A protein surface built largely from loops offers a partner a mixed chemistry: nonpolar side chains to cover, charges to accommodate, and backbone groups that need new hydrogen bonds if they lose their water. Such a site on a 2OG-Fe(II) oxygenase from Sphingomonas is the target here for a minibinder of 77 residues. Every structure and binding change described is computed, not measured.

The target sequence: MSGNAPVFIRHDFLDEATADGLLDYALAHREAFQSTRIGIKDRAREDPQNRISVASRDLGPFRPLLNDMVAAGVPEMLTALAMTPISIAKIELEVVAHGDGAFYSRHIDLNPHRQAATIRALSGVYYFHARPRAFSGGALRLYPSATGATDKFINVDPAHNSLAVFPSWVVHEVMPVRCPSNRFEDSRFSVNCWVHVLRKPG

The starting binder: MELSFEELAEELMKKLKKHLDTGKPISVKKEGDVITVQVGDKTIKVEEMILRASKLFKTKEDLVDFLIDMFELTRNR

The predicted pose of the binder on its target:
Amino acid sequence: MSGNAPVFIRHDFLDEATADGLLDYALAHREAFQSTRIGIKDRAREDPQNRISVASRDLGPFRPLLNDMVAAGVPEMLTALAMTPISIAKIELEVVAHGDGAFYSRHIDLNPHRQAATIRALSGVYYFHARPRAFSGGALRLYPSATGATDKFINVDPAHNSLAVFPSWVVHEVMPVRCPSNRFEDSRFSVNCWVHVLRKPG
Amino acid sequence: MELSFEELAEELMKKLKKHLDTGKPISVKKEGDVITVQVGDKTIKVEEMILRASKLFKTKEDLVDFLIDMFELTRNR
Repeated sequence: MSGNAPVFIRHDFLDEATADGLLDYALAHREAFQSTRIGIKDRAREDPQNRISVASRDLGPFRPLLNDMVAAGVPEMLTALAMTPISIAKIELEVVAHGDGAFYSRHIDLNPHRQAATIRALSGVYYFHARPRAFSGGALRLYPSATGATDKFINVDPAHNSLAVFPSWVVHEVMPVRCPSNRFEDSRFSVNCWVHVLRKPG
Repeated sequence: MELSFEELAEELMKKLKKHLDTGKPISVKKEGDVITVQVGDKTIKVEEMILRASKLFKTKEDLVDFLIDMFELTRNR
């Protein structure tokens, strides 16, 4: 029997020059990265016992590019993940750097308490890093959904220039990263790509 | 947050009935570690792992809303 949490993986998601450009952009704008938080917008706070990383919402020219690439893939993702068809309300993008000792404990991206008109339906993570890879660990660990099996999980390697996508209700975590140099340029980089749908009022 | 099955089932039934307004039969039951939610022919099953992650939900309303959102996004099988 295959794993409990479905995942869709696309390798070589961007052309090489674009992936290189994204890394260059992140490095050039390192000052835009801030310690990550947990929680709903105005109640979000840093929580180093559960999450350590830095993130930025400044993707410059890569924001519309990634938005369009992810949006174009949504129909295939939904089919592969056994999800209902959706109309995309928006795509939320955030670039994250996991340095030495960085991690994110078990959590769910589908946050039901938000007062927003939209909810996350798909969680995508696009990986990129300096080559050769200067870190180890940092696997995305996905846990079972509503299929009846317990204690099963899938590890997804943060392969350079790959996109991993899963339903936003899937419990997951980022396993600890080891980055001996602890230099920003040697981090495990990713772009979170959350596909939103409108929440029906009833 | 500590949550009994009876509390979860009661709130889920109430919100599903109000939210869907279809007249279709609604069933919420627990068999071992699995909670089954059914509306008409559509069924989802939620494993205890979802409940174990419930420390991310501040209230039972949040957990119920999560289950309703998950139910609506899952393809009928």

The binder initially presents D62, F66, D69, M70 and L73 from its third helix, with loop residues L56, F57 and R75 contacting the target on either side. Each round tests a swap against the baseline, the best design so far.

The first round makes the swap M70→W in helix 3. Benchmarked against the baseline, the variant ranks lower for predicted binding. Methionine lies against target A146 and W169, whereas with tryptophan the binder cannot be placed reliably. A rigid indole is probably too bulky for a space that suits a flexible chain.

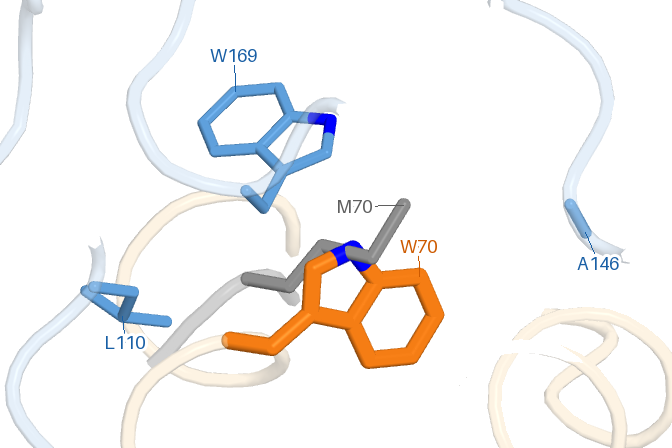
The M70→W swap, with the old side chain gray, the new one orange, and target L110, A146 and W169 blue. Only one of the repeated predictions is pictured each time, with dashes for its possible hydrogen bonds; the discussion ignores those that don't recur across predictions.

With M70→F, the interface is predicted to bind far worse. Again no dependable pose emerges. Phenylalanine is smaller than tryptophan, so size alone cannot order these results; the surface at target A146 and W169 may simply accept a pliable thioether more easily than a flat ring. M70 stays.

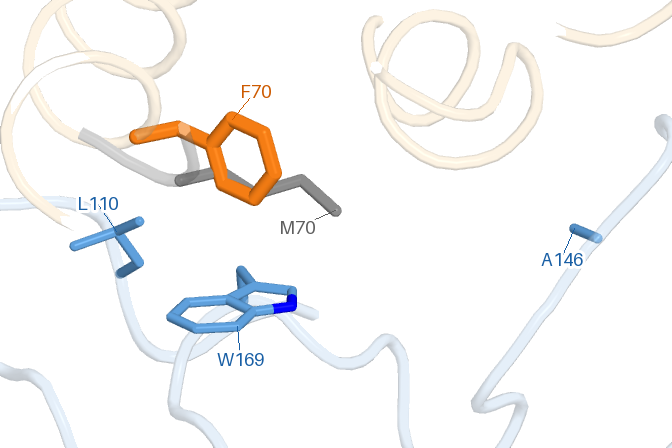
M70→F beside target L110, A146 and W169.

After R75→L, in the loop beyond helix 3, the binder is expected to engage the target less readily. Arginine rests on target A82 and M83 and hydrogen bonds to their backbone, using its own backbone for A82. Leucine only grazes target T84. Binder T74 gains contact with target W169, apparently too little compensation, and the swap is dropped.

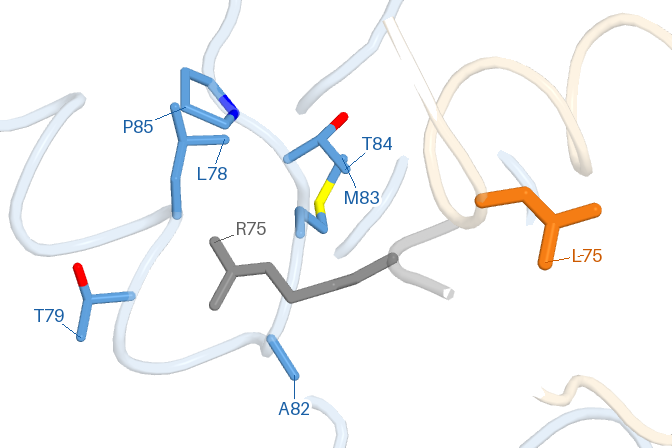
R75→L near target T79, A82, M83 and T84.

The computed call for M49→S, in helix 2, is a gain in binding. Methionine leans on target Y143, while serine holds no consistent contact, so the contacts do not explain the improvement. Perhaps a small polar side chain lets the surrounding surfaces settle together. S49 enters the baseline.

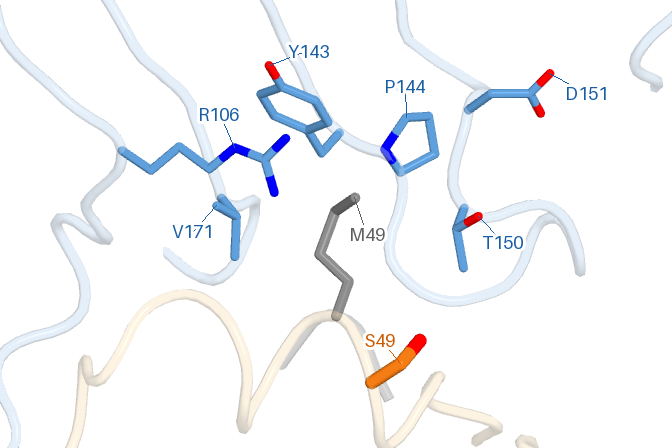
M49→S with target R106, Y143, P144 and V171.

Set against this new baseline, L73→Y in helix 3 ranks far lower for predicted binding. Leucine fits against target A121 while its backbone hydrogen bonds to target T84. Tyrosine leaves the binding geometry uncertain, plausibly because its long ring cannot fit where the main chains approach so closely. L73 is retained.

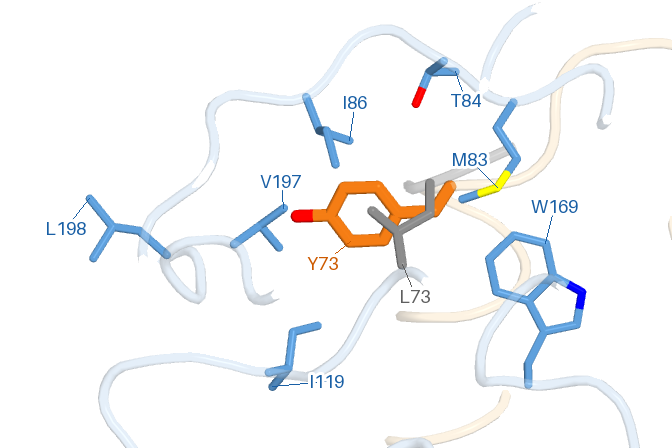
L73→Y among target M83, T84, I119 and W169.

For E47→P, in strand 3, the modelled interface binds about as well as before. Glutamate's hydrogen bond to the backbone of target T147 gives way to proline packing against S145 and T147, and binder I50 loses touch with target V171. The changes may roughly cancel, and the swap is not kept.

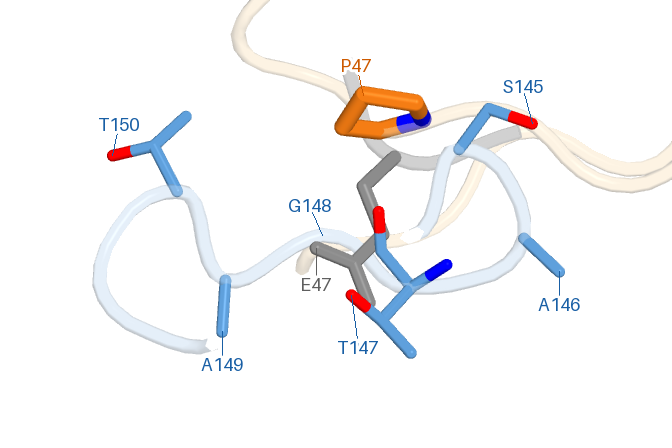
E47→P along the target loop from S145 to T150.

Carrying L56→I, in the loop before helix 3, the binder is expected to bind much as it did. Leucine contacts target I108; isoleucine keeps that contact and also reaches P112. Either isomer seems able to cover this nonpolar patch, and L56 remains.

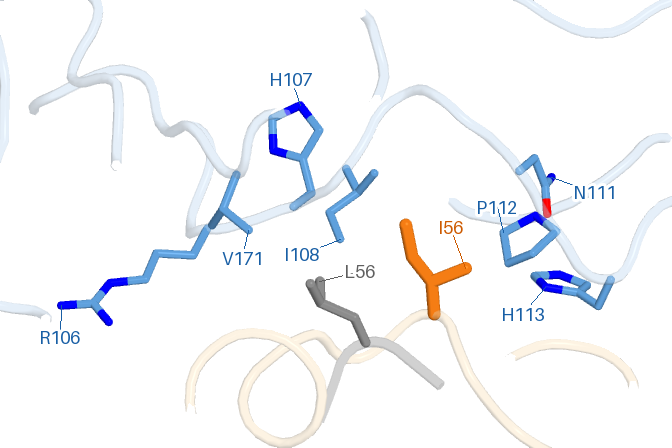
L56→I near target H107, I108 and P112.

The prediction for L73→A is a large loss of binding. No trustworthy pose remains to replace the helix 3 contacts with target A121 and T84. Alanine has the same backbone groups as leucine, so the side chain presumably helps hold them in register. Taken with tyrosine, this suggests a position intolerant of both overfilling and underfilling. The baseline stands.

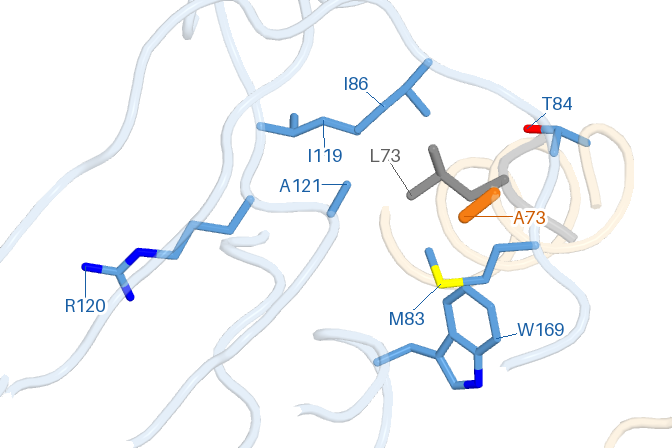
L73→A, laid onto the earlier design's pose, with target T84, I119, A121 and W169.

Compared with the baseline, E47→R ranks about equally for predicted binding. In place of glutamate's bond to target T147, arginine hydrogen bonds to the backbone of P144, A149, T150 and K152. Both it and binder D33 lie against target T150. The richer network may only repay the cost of ordering and desolvating a long charged chain, and it is not adopted.

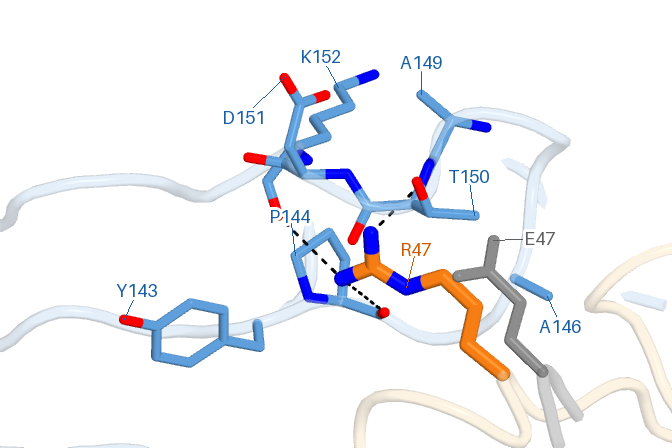
E47→R with target P144, A149, T150 and K152.

With D69→E in helix 3, the interface is computed to bind much the same. Both acids rest against target L110 and I119, but the longer glutamate gives up the salt bridge to target R199. That ion pair seems to contribute little on balance, as is common where water competes. D69 stays.

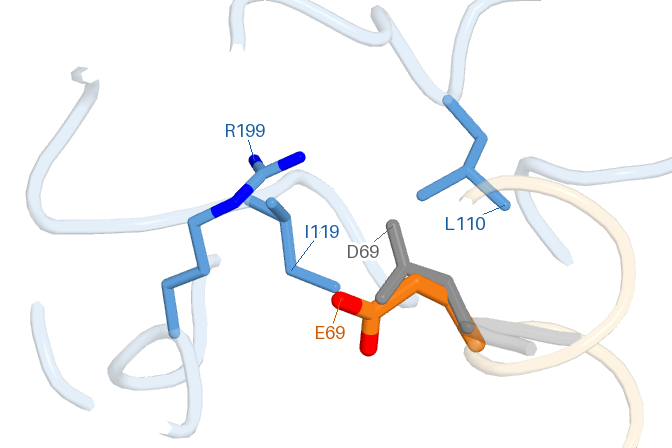
D69→E beside target L110, I119 and R199.

Given K45→E in strand 3, the binder is predicted to hold the target as before. Lysine brushes target S145 and A146, while glutamate bonds to S145 through its backbone. Indifference to a charge reversal suggests that this side chain is peripheral, and the baseline keeps lysine.

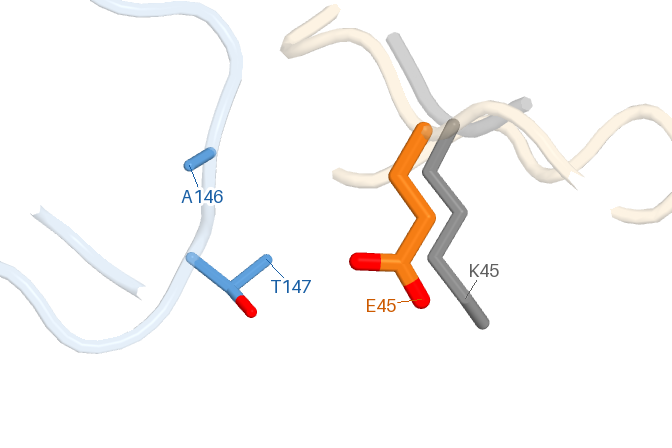
K45→E near target A146 and T147.

The modelled verdict on T74→N, just past helix 3, is a loss of binding. Threonine lightly touches target A82, T84 and W169. Asparagine settles against W169, but neighbouring binder R75 stops packing against target A82. The cost may therefore come from disturbing the neighbour, and T74 is retained.

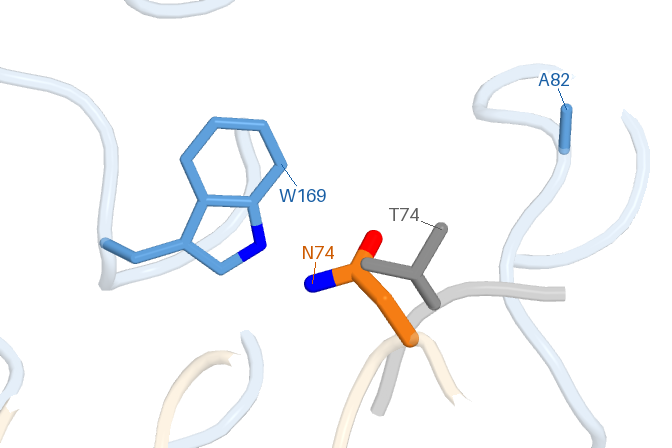
T74→N with target A82 and W169.

Benchmarked against the baseline, F66→D in helix 3 ranks lower for computed binding. The phenyl ring covers target I108, L110 and W169; aspartate instead hydrogen bonds to N111, and the pose shifts. Binder F57 moves from target I108 to R45, binder T74 meets target W169, and binder R75 loses its backbone bond to target A82. A small charged group is probably a poor cover for this hydrophobic cluster, and the swap is discarded.

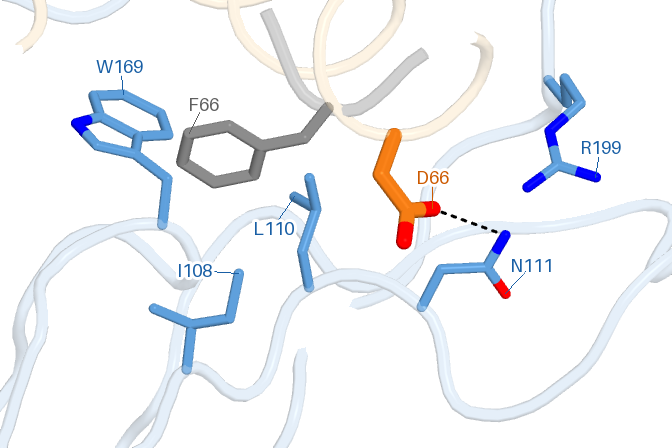
F66→D among target I108, L110, N111 and W169.

For V34→I, in strand 2, the interface is predicted to bind better. Neither residue keeps a steady hold on the target, and binder I50 loses its contact with target V171, so the contacts offer no explanation. The extra methylene might adjust packing within the binder itself. I34 joins S49 in the baseline.

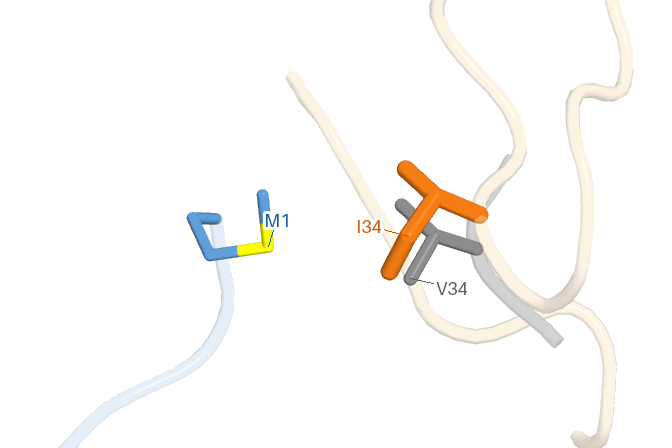
V34→I with target M1.

With E47→D, the binder is expected to bind as readily as the updated baseline. There, glutamate packs against target S145 and hydrogen bonds to it, while the shorter aspartate merely skims S145 and T147. The bond appears dispensable, though the swap brings no advantage and is left behind.

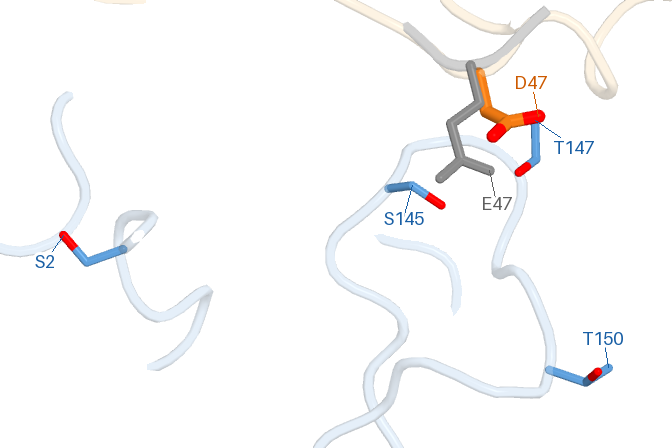
E47→D near target S145, T147 and T150.

The computed call for E47→Y is essentially no change in binding. Tyrosine lies against target S145 without glutamate's hydrogen bond. Proline, arginine, aspartate and tyrosine have all fared alike here, which suggests that this target loop accommodates varied chemistry from strand 3 without rewarding it. E47 remains.

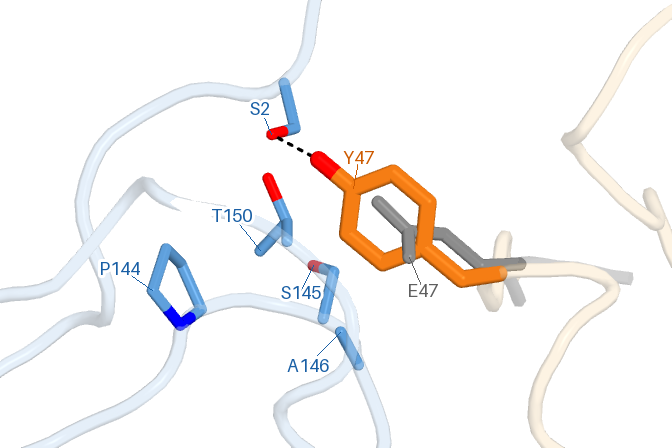
E47→Y beside target P144, S145 and A146.

Tested again on the current baseline, R75→L ranks lower for predicted binding. The packing and hydrogen bonds to target A82 and M83 vanish, and leucine finds no lasting partner, although binder H19 gains contact with target G202. A loss in both backgrounds strengthens the inference that arginine secures this end of the binder, and it stays.

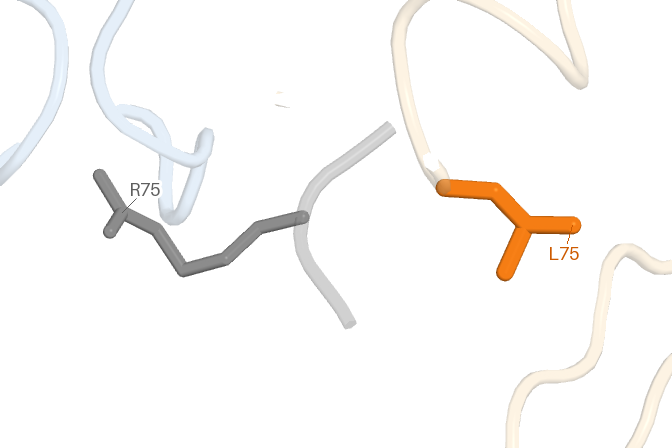
R75→L, with the old binder laid onto the new pose and no target residue near enough to draw.

For F66→Y, the modelled interface binds better. Tyrosine preserves the ring's contacts with target I108, L110 and W169, extends to A146, and hydrogen bonds to the backbone of W169. Elsewhere, binder S49 meets target G148 and binder L56 meets target V171, while binder D62 leaves target P112. Unlike aspartate, tyrosine adds a polar bond while keeping the hydrophobic cluster covered, a likely reason for the gain. Y66 is carried forward.

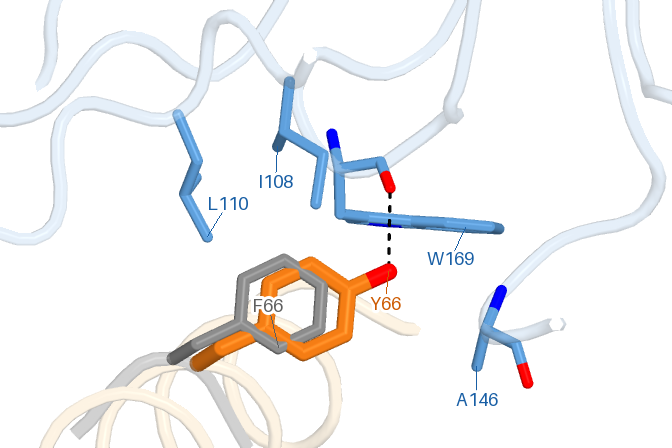
F66→Y among target I108, L110, A146 and W169.

The best design combines V34→I, M49→S and F66→Y. It ranks far above the start for predicted binding, and its interface is modelled with confidence.

Its sequence: MELSFEELAEELMKKLKKHLDTGKPISVKKEGDIITVQVGDKTIKVEESILRASKLFKTKEDLVDYLIDMFELTRNR

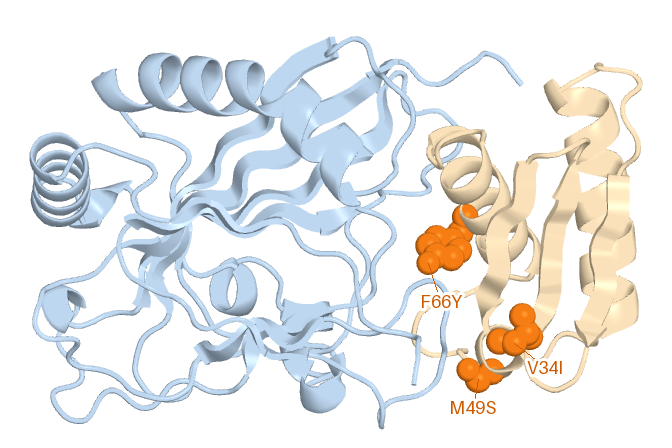
The final complex, with the target pale blue, the binder pale orange and the side chains that differ from the start as orange spheres.

The predictions favor a binder whose third helix fits closely over the target's nonpolar surface around W169. Binder position 66 does best with an aromatic ring across target I108, L110 and W169, preferably tyrosine with its bond to the backbone; aspartate there is costly. Position 70 favors flexible methionine over aromatic rings. Position 73 favors leucine, which fits against target A121 while its backbone pairs with T84, and both alanine and tyrosine are best avoided. Beyond the helix, threonine at 74 and arginine at 75 preserve the contacts with target A82 and M83, which asparagine and leucine respectively disturb.

Away from this core, the predictions prefer a small serine at binder position 49 and isoleucine at 34, for reasons the contacts leave open. Positions 45, 47, 56 and 69 tolerate the swaps tried, and extra contacts there bring no clear benefit. An added hydrogen bond looks most useful when it comes with well-fitted hydrophobic packing left intact.